Nanobody substitutions against ComFB: worked problems

Target, late competence development protein ComFB from Gammaproteobacteria (possibly one domain of it): MKLDDDIHNYYEHLVLAHIAELKLPLANDEDYIADLCCLALNQLPPRYIRYEVDMSFYLAQSERQQMEMNTQDAVNKAIQFLAKKDNK
Starting design, a nanobody numbered sequentially from its first residue: QVQLVETGGGLVQPGGSLRLSCAASGFGFLLNVMGWARQVPGKGLEWVSYINFFGYTRYQDSVKGRFTISRDNAKSTVYLQMNSLKPEDTAVYYCATSEGYDFSDGDDISWGQGTQVTVSS

In silico complex, binder last:
């Protein structure tokens, strides 16, 4: 089995989806979005999945809801951190 | 209003190459997943490739190693480099976008008008 395209951290999915929902003023700033993603992901425990295996078949609804809540909290903290930093 | 405009299609001999381009406007290009699907004559629409913000790419098995998706964020453009083309690659190729990580999350998908690729001797 090839590993190069099949394994990824499911939190990357949740982070991107949540950031898109927020409609941030800097949503088109590539450096800002990259910093935001890194800061959010570094607060989250890795949840590696195989792409061809749907996580919805292996996660209880309560567990998925908790991962979404963890994501929202991590993204919010990352936004607050970047807002305090003098970034140019 | 989402706009996706494909260019670069045409007639090519087997073993040849084409590069498709999709110029995008009217949405948050950076965060959207961008991809290509194709309508093969006599078959349904099938996914070919996609790329997201993180640079993760996926390819249909039949094109892996021959096709390369890429994006130019400064130009809001996604590309599909198609090498070693085969007659079975003949299709109308559509650029697509959605909010999210990939196209399997159930979000609404926006489509371009399509560009014809014909691989024939």
């Amino acid at each position: 089995m090839k590993l190069d395209d099949d394994i990824h951290n499911y939190y990357e999915h949740l982070v991107l989806a949540h950031i898109a929902e927020l409609k941030l003023p800097l949503a088109n700033d590539e450096d800002y979005i990259a910093d935001l993603c890194c800061l959010a992901l570094n607060q989250l425990p890795p949840r590696y999945i195989r792409y061809e295996v749907d996580m919805s078949f292996y996660l209880a609804q309560s567990e998925r809801q908790q991962m979404e809540m963890n994501t929202q909290d991590a993204v919010n903290k990352a936004i607050q951190f970047l807002a305090k930093k003098d970034n140019k | 209003q989402v706009q996706l405009v494909e260019t670069g299609g045409g007639l090519v001999q087997p073993g040849g190459s084409l590069r498709l381009s999709c110029a995008a406007s009217g949405f948050g290009f950076l965060l959207n997943v961008m991809g290509w699907a194709r309508q093969v004559p006599g078959k349904g629409l099938e996914w070919v490739s996609y790329i997201n913000f993180f640079g993760y790419t996926r390819y249909q098995d039949s094109v892996k190693g021959r096709f390369t998706i890429s994006r130019d964020n400064a130009k809001s453009t996604v590309y599909l480099q198609m090498n070693s083309l085969k007659p079975e690659d003949t299709a109308v190729y559509y650029c697509a976008t959605s909010e999210g990580y990939d196209f399997s999350d159930g979000d609404d998908i926006s489509w371009g008008q399509g560009t014809q690729v014909t691989v024939s001797s």

Every structure and every binding outcome below was computed by a model; nothing was measured in the laboratory.

1. The starting design is the first baseline. Trial 1 makes Leu30Ala/Asp105Leu. Leu30, in CDR1, lies against the target's Asn28, Glu30 and Ile33. Asp105, in CDR3, has no lasting contact with the target. What happens when one side chain shrinks to a methyl group and the other trades its charge for a nonpolar chain?

Prediction: the pair is predicted to impair binding by a large margin, and the baseline stays. The model does not settle on a reliable pose, so no new contacts can be read. Alanine is probably too small to replace leucine's nonpolar contact with Ile33, though the share owed to Asp105Leu is unknown.

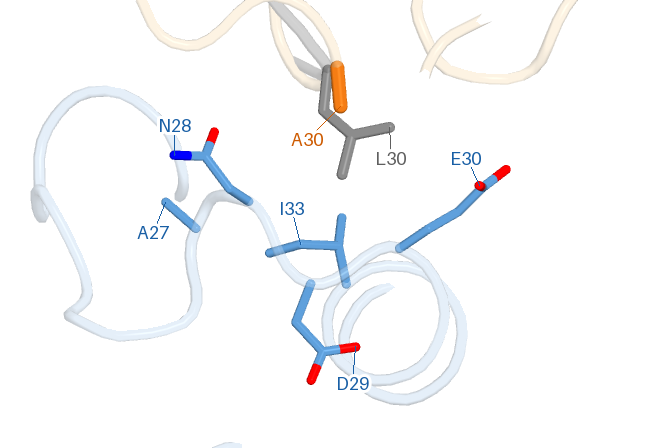
Leu30Ala laid onto the earlier design's pose, with the old side chain gray, the new one orange and the target's Asn28, Glu30 and Ile33 among the residues in blue. Dashes in these pictures mark polar contacts in a single prediction; the text counts only contacts that most of the models share.

2. Trial 2 makes Glu99Arg/Tyr101Ser, both in CDR3. Glu99 forms a salt bridge with the target's Lys23, and Tyr101 rests on His8, Glu12 and His13. What follows from reversing the charge at 99 and cutting the aromatic ring down to a small polar group at 101?

Prediction: the double substitution scores above the baseline and becomes the new one. Arg99 now pairs with the target's Glu21 and touches Ala17, while Ser101 hydrogen-bonds to His13, in part through its own backbone. Elsewhere, Arg58 loses its salt bridge with Glu52 and Phe53 its contact with Cys37. A likely reason for the gain is that arginine finds an acidic partner, but the two changes were not separated.

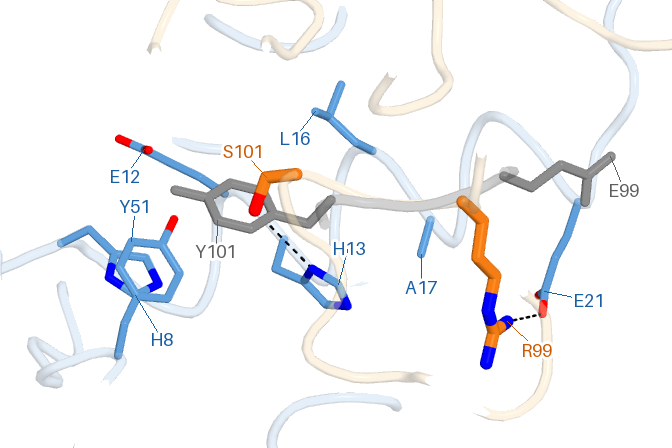
Tyr101Ser and Glu99Arg, shown with target residues including His13, Ala17 and Glu21.

3. Trial 3 makes Phe53Tyr/Asp102Arg in the new baseline. Phe53, in CDR2, sits against the target's Leu16, Ile33 and Ala34. Asp102, in CDR3, hydrogen-bonds to His13 and touches Tyr51. Can the ring carry a hydroxyl while the aspartate becomes a long, positive side chain?

Prediction: this version is predicted to destabilize the complex, clearly though not drastically, so the baseline is kept. Tyr53 holds Leu16 and Ile33 but not Ala34; Arg102 still touches Tyr51 without the bond to His13. The whole pose shifts, and Tyr59 loses its backbone hydrogen bond with Asp4. The missing bond at His13 may account for part of the loss.

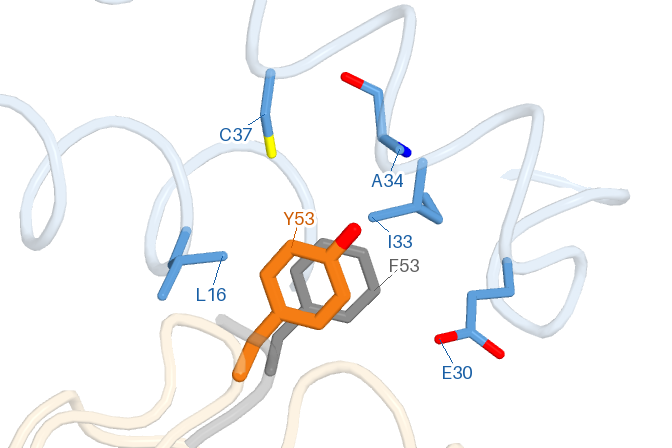
Phe53Tyr, shown with the target's Leu16, Glu30, Ile33, Ala34 and Cys37.

4. Trial 4 makes Arg58Asn/Ser101Asp. Arg58, in CDR2, touches the target's Leu3, Asp6 and Tyr51. Ser101 is the CDR3 residue that hydrogen-bonds to His13. How does the interface respond when a positive charge is removed at 58 and a negative one is added at 101?

Prediction: it scores far below the baseline, which does not change. No dependable pose emerges, so the fate of each contact is unknown. One plausible factor is that asparagine is shorter and uncharged, and so less suited than arginine to a neighbor like Asp6.

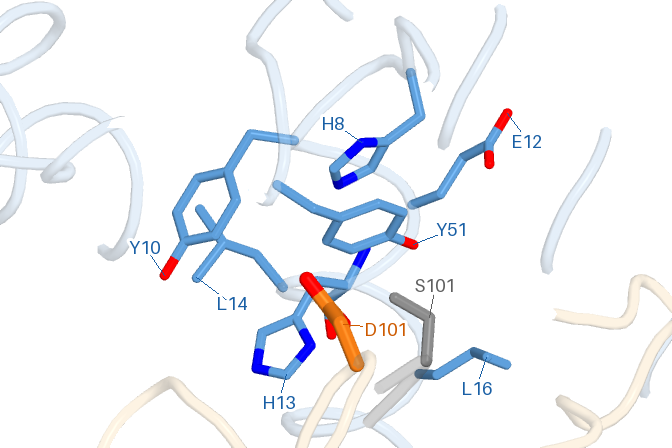
Ser101Asp laid onto the earlier design's pose, with target residues including His8, Glu12, His13 and Tyr51.

5. Trial 5 makes Arg99Ser/Asp105Asn, both in CDR3. Arg99 has its salt bridge with the target's Glu21 and its contact with Ala17; Asp105 only grazes His13. What does the complex do without these two charges?

Prediction: the pair is predicted to impair binding, by a moderate amount, and is not carried forward. Neither Ser99 nor Asn105 keeps a steady contact with the target. The pose shifts: Phe53 regains Cys37 and Phe54 regains Leu41, while Tyr50 loses Leu3 and Arg58 loses Asp6. Loss of the charge pairing with Glu21 is the simplest explanation, since serine cannot replace it.

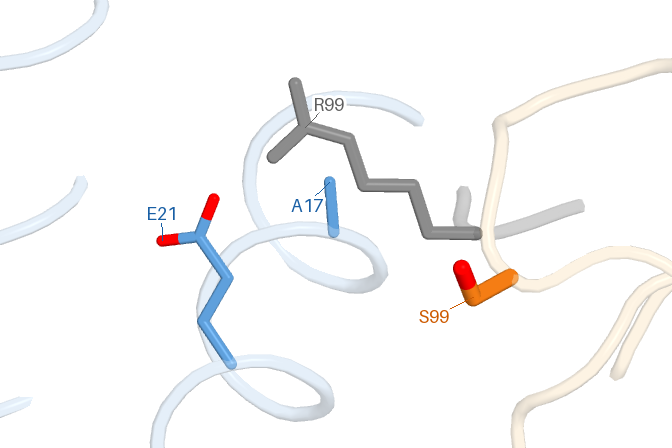
Arg99Ser, shown with the target's Ala17 and Glu21.

6. Trial 6 makes Gly100His/Ser104Pro. Gly100, in CDR3, comes lightly against the target's His13, Leu16 and Ala17, and Ser104, in the same loop, skims His13. Is there room for an imidazole ring at 100, and does the loop accept a proline at 104?

Prediction: the complex is predicted to be strongly destabilized, and the baseline holds. The modelled pose is too uncertain to yield contacts. Glycine has no side chain, so a histidine there may simply be too large for a spot this close to the target; proline's rigidity could also contribute.

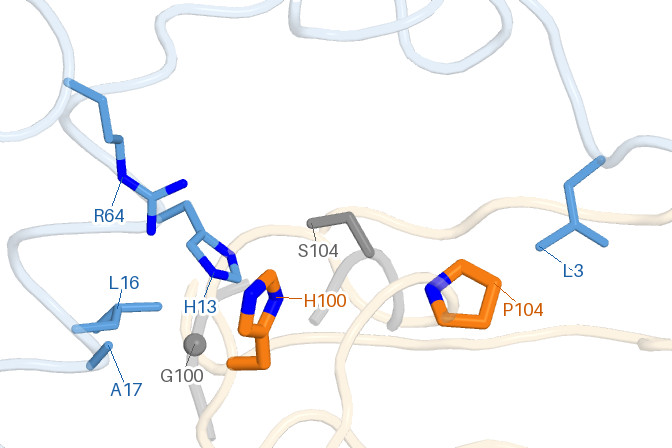
Gly100His and Ser104Pro laid onto the earlier design's pose, with target residues including His13, Leu16 and Ala17.

7. Trial 7 makes Ser101Asn/Asp102Lys, neighbors in CDR3. Ser101 and Asp102 both hydrogen-bond to the target's His13, and Asp102 also touches Tyr51. Will a larger amide and a reversed charge serve as well?

Prediction: far from it; the double substitution scores well below the baseline, which remains in place. Asn101 still touches His13 and Lys102 still touches Tyr51, but the hydrogen bonds to His13 are gone from both positions. That shared loss is the likeliest cause, and the pair cannot be divided further.

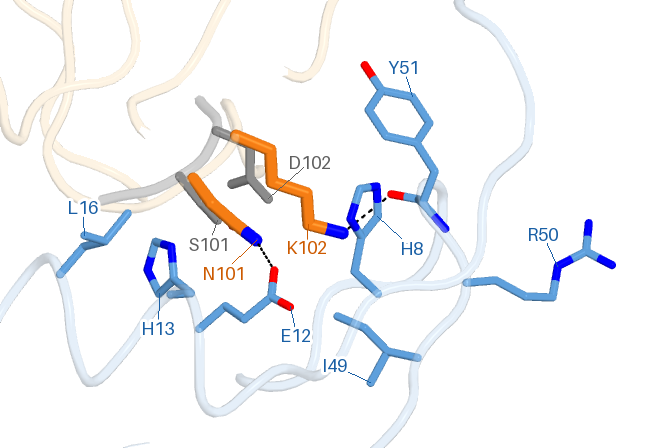
Ser101Asn and Asp102Lys, shown with target residues including His8, His13 and Tyr51.

8. Trial 8 makes Phe53Tyr/Ser101Arg. Phe53 lies on the target's Leu16, Ile33 and Ala34, and Ser101 hydrogen-bonds to His13. What if the ring gains a hydroxyl and the small serine becomes a long cation?

Prediction: binding is predicted to be impaired, plainly but not severely, and the baseline stands. Tyr53 keeps Leu16 and Ile33. Arg101 makes only slight contact with Tyr10 and His13, without the serine's hydrogen bonds. The pose moves, bringing the binder's Arg99 near the target's Lys23. Two positive charges in proximity, along with the lost bonds, would fit the result.

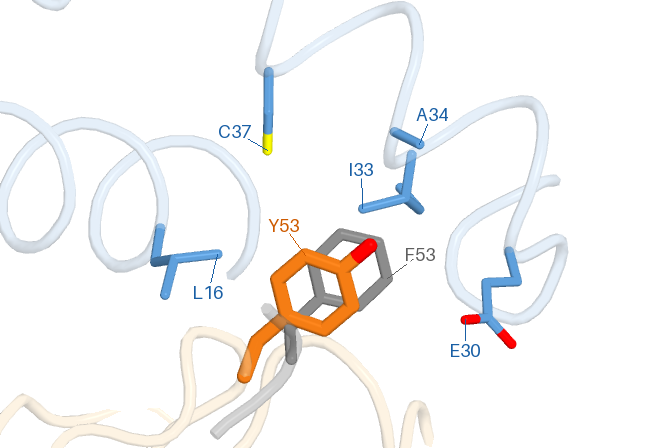
Phe53Tyr, shown with the target's Leu16, Glu30, Ile33, Ala34 and Cys37.

9. Trial 9 makes Phe53Arg/Arg99Leu. Phe53 occupies its place beside Leu16, Ile33 and Ala34 of the target, and Arg99 pairs with Glu21 and touches Ala17. In effect, a charge goes in where a nonpolar ring was, and a nonpolar chain where a charge was. Does the interface accept the trade?

Prediction: it is predicted to destabilize the complex severely, leaving the baseline as it was. No trustworthy pose results. Arginine's charge is poorly matched to the nonpolar residues around position 53, and leucine cannot pair with Glu21; either could be responsible.

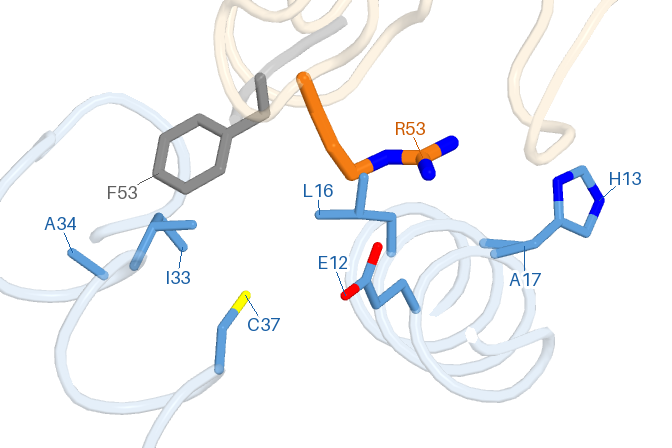
Phe53Arg laid onto the earlier design's pose, with target residues including Leu16, Ile33, Ala34 and Cys37.

10. Trial 10 makes Tyr56Asn/Gly100Glu. Tyr56, in CDR2, has just a slight contact with the target's Tyr51. Gly100 sits lightly against His13, Leu16 and Ala17. What do a smaller polar group at 56 and a charged side chain at 100 bring?

Prediction: the pair scores far below the baseline and is dropped. Again the model offers no pose firm enough to interpret. Because Tyr56 contributes little contact, the glutamate is the more obvious suspect, needing space that glycine leaves free, but this remains an inference.

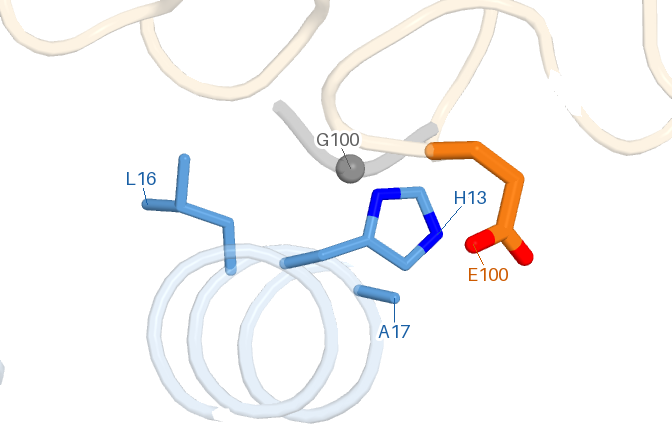
Gly100Glu laid onto the earlier design's pose, with the target's His13, Leu16 and Ala17.

11. Trial 11 makes Tyr56Arg/Ser104Arg. Tyr56 still only brushes the target's Tyr51, and Ser104 brushes His13. What do two added positive charges do, one in CDR2 and one in CDR3?

Prediction: the substitutions are predicted to improve binding by a large margin, and this design is the new baseline. Arg56 forms a salt bridge with the target's Glu12, and Arg104 lies against Tyr10 and His13. Arg58 now pairs with both Asp4 and Glu52. Opposite charges meeting across the interface offer a sensible reason, although the two arginines were not tested apart.

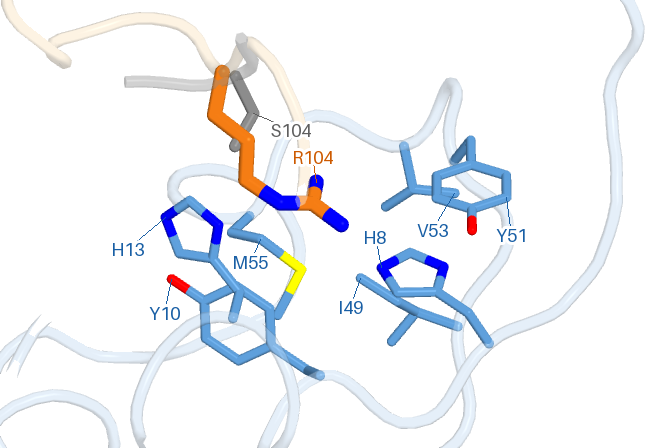
Ser104Arg, shown with target residues including Tyr10, His13 and Tyr51.

12. Trial 12 makes Arg56Phe/Arg104Leu in this baseline. Arg56 holds the salt bridge with the target's Glu12, and Arg104 rests on Tyr10 and His13. Can nonpolar side chains do the work of the two arginines?

Prediction: the complex is predicted to be much less stable, so the baseline is retained. No clear pose is found. Phenylalanine cannot form a salt bridge with Glu12, which probably matters, but the contribution of Leu104 is not known.

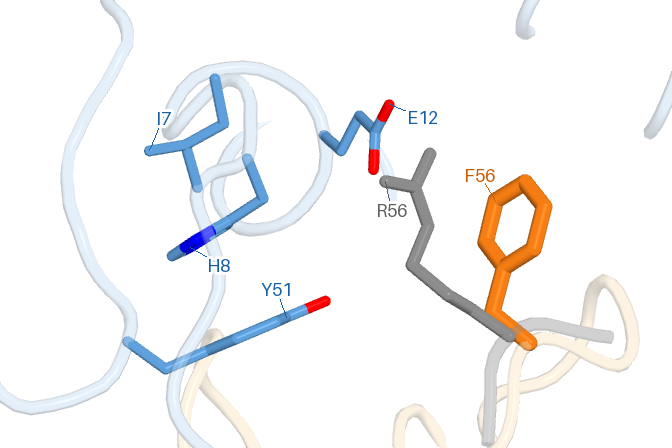
Arg56Phe laid onto the earlier design's pose, with target residues including His8, Glu12 and Tyr51.

13. Trial 13 makes Leu30Arg/Asp102Ile. Leu30 touches the target's Asn28, Glu30 and Ile33; Asp102 now touches Tyr51 alone. Does a positive charge beside Glu30, with a nonpolar chain at 102, suit this surface?

Prediction: the result falls far below the baseline, which is unchanged. Arg30 does form a salt bridge with Glu30, and Ile102 reaches His8, His13 and Tyr51. However, Arg30 gives up Ile33, and losses appear elsewhere: Leu31 from Ile19, Phe53 from Ala34, Phe54 from Cys37. The new charge pair may not repay that lost nonpolar contact.

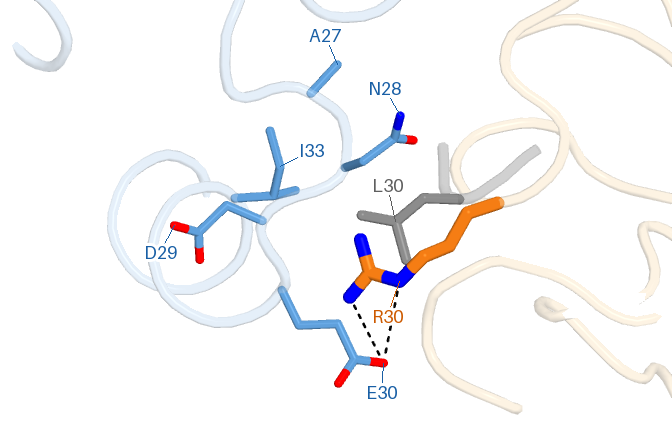
Leu30Arg, shown with the target's Ala27, Asn28, Asp29, Glu30 and Ile33.

14. Trial 14 makes Leu31Ala/Tyr59Lys. Leu31, in CDR1, touches the target's Ile19, Ala20 and Ile33. Tyr59, just after CDR2's Arg58, hydrogen-bonds to Asp4 through its backbone. What comes of trimming the first and giving the second a charged chain?

Prediction: the pair is predicted to stabilize the complex, a plain gain, and it becomes the baseline. Ala31 keeps Ile19 and Ala20, while Lys59 has no steady contact. Phe29 gains a backbone hydrogen bond to Asn28, Leu30 reaches Asp29 and Asn52 reaches Leu16, but Arg58 loses its salt bridge with Asp4. With contacts both won and lost, the interface does not clearly explain the improvement.

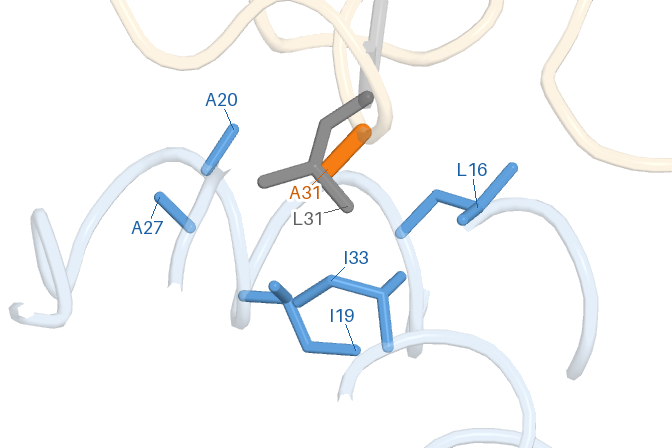
Leu31Ala, shown with target residues including Ile19, Ala20 and Ile33.

15. Trial 15 makes Phe29Ser/Phe53Leu. Phe29, in CDR1, hydrogen-bonds to the target's Asn28 through its backbone. Phe53 now touches Leu16, Glu30, Ile33, Ala34 and Cys37. Are two aromatic rings needed here, or will smaller side chains do?

Prediction: the substitutions are predicted to impair binding heavily, and the baseline is kept. Ser29 has only a faint contact with Asn28, and Leu53 retains Leu16 alone. Leucine is nonpolar too, but it is smaller than phenylalanine and lacks the ring, which likely explains the lost coverage.

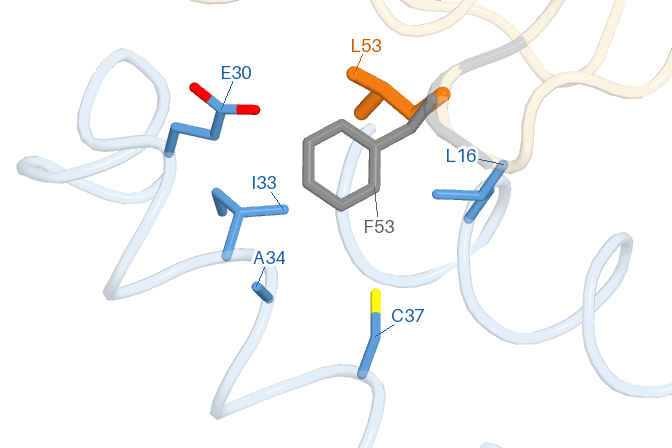
Phe53Leu, shown with the target's Leu16, Glu30, Ile33, Ala34 and Cys37.

16. Trial 16 makes Phe53Tyr/Ser101Tyr. Phe53 has the same five target neighbors as before, and Ser101 touches His13, no longer through a hydrogen bond. How does the interface take a tyrosine at each position?

Prediction: the pair scores level with the baseline, which therefore stays. Tyr53 keeps Leu16, Ile33 and Cys37, and Tyr101 touches His13 as the serine did. Leu30 loses Asp29, and Asn73 loses its hydrogen bond to Glu30. Tyrosine probably passes at 53 because it keeps an aromatic ring against the nonpolar residues.

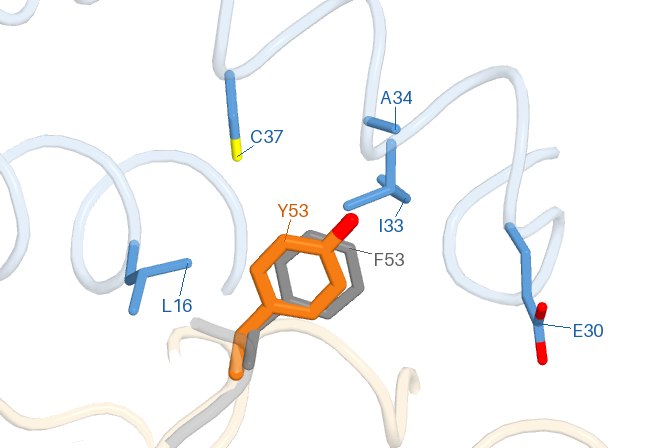
Phe53Tyr, shown with the target's Leu16, Glu30, Ile33, Ala34 and Cys37.

The overall best is the design from trial 14, predicted to bind far better than the start. It carries Glu99Arg, Tyr101Ser, Tyr56Arg, Ser104Arg, Leu31Ala and Tyr59Lys: QVQLVETGGGLVQPGGSLRLSCAASGFGFLANVMGWARQVPGKGLEWVSYINFFGRTRKQDSVKGRFTISRDNAKSTVYLQMNSLKPEDTAVYYCATSRGSDFRDGDDISWGQGTQVTVSS

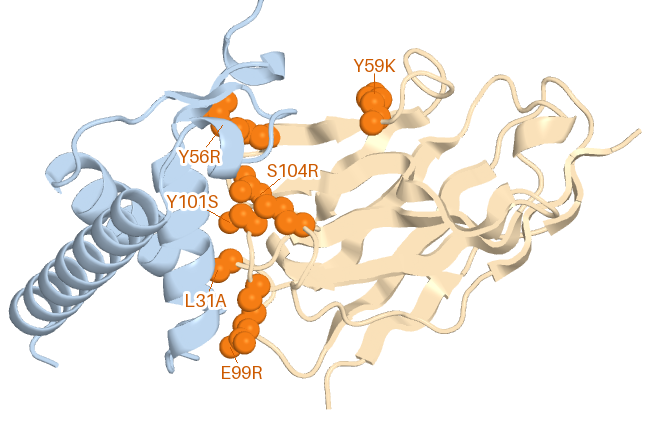
The whole final complex, with the target pale blue, the binder pale orange and the side chains that differ from the start as orange spheres.

What this target wants from a binder, according to the predictions, is a nonpolar core with positive charge around it. The core is the target's Leu16, Ile33, Ala34 and Cys37, covered by the binder's Phe53 and Phe54. Position 53 favors an aromatic ring: phenylalanine serves, tyrosine can match it in one setting, and leucine and arginine appear only in pairs that fare much worse. Position 30 favors leucine over alanine or arginine, while alanine is accepted at 31.

Around the core, the target's acidic residues favor arginine. Arg56 pairs with Glu12 and Arg58 with Glu52. Arg99 paired with Glu21 when introduced, though in the final model it touches only Ala20. Arg104 arrived with a large gain, yet has no listed contact at the end, so its own role is uncertain.

Near His13, the predictions favor keeping glycine at 100 and aspartate at 102, since every replacement tried there belongs to a losing pair. At 101, serine and tyrosine are both workable; asparagine, aspartate and arginine occur only in losing pairs. The things to avoid are charge in the nonpolar core, bulk at 100 and the loss of arginines that face acids. As nearly all this evidence comes from paired substitutions, each lesson for a single position remains tentative.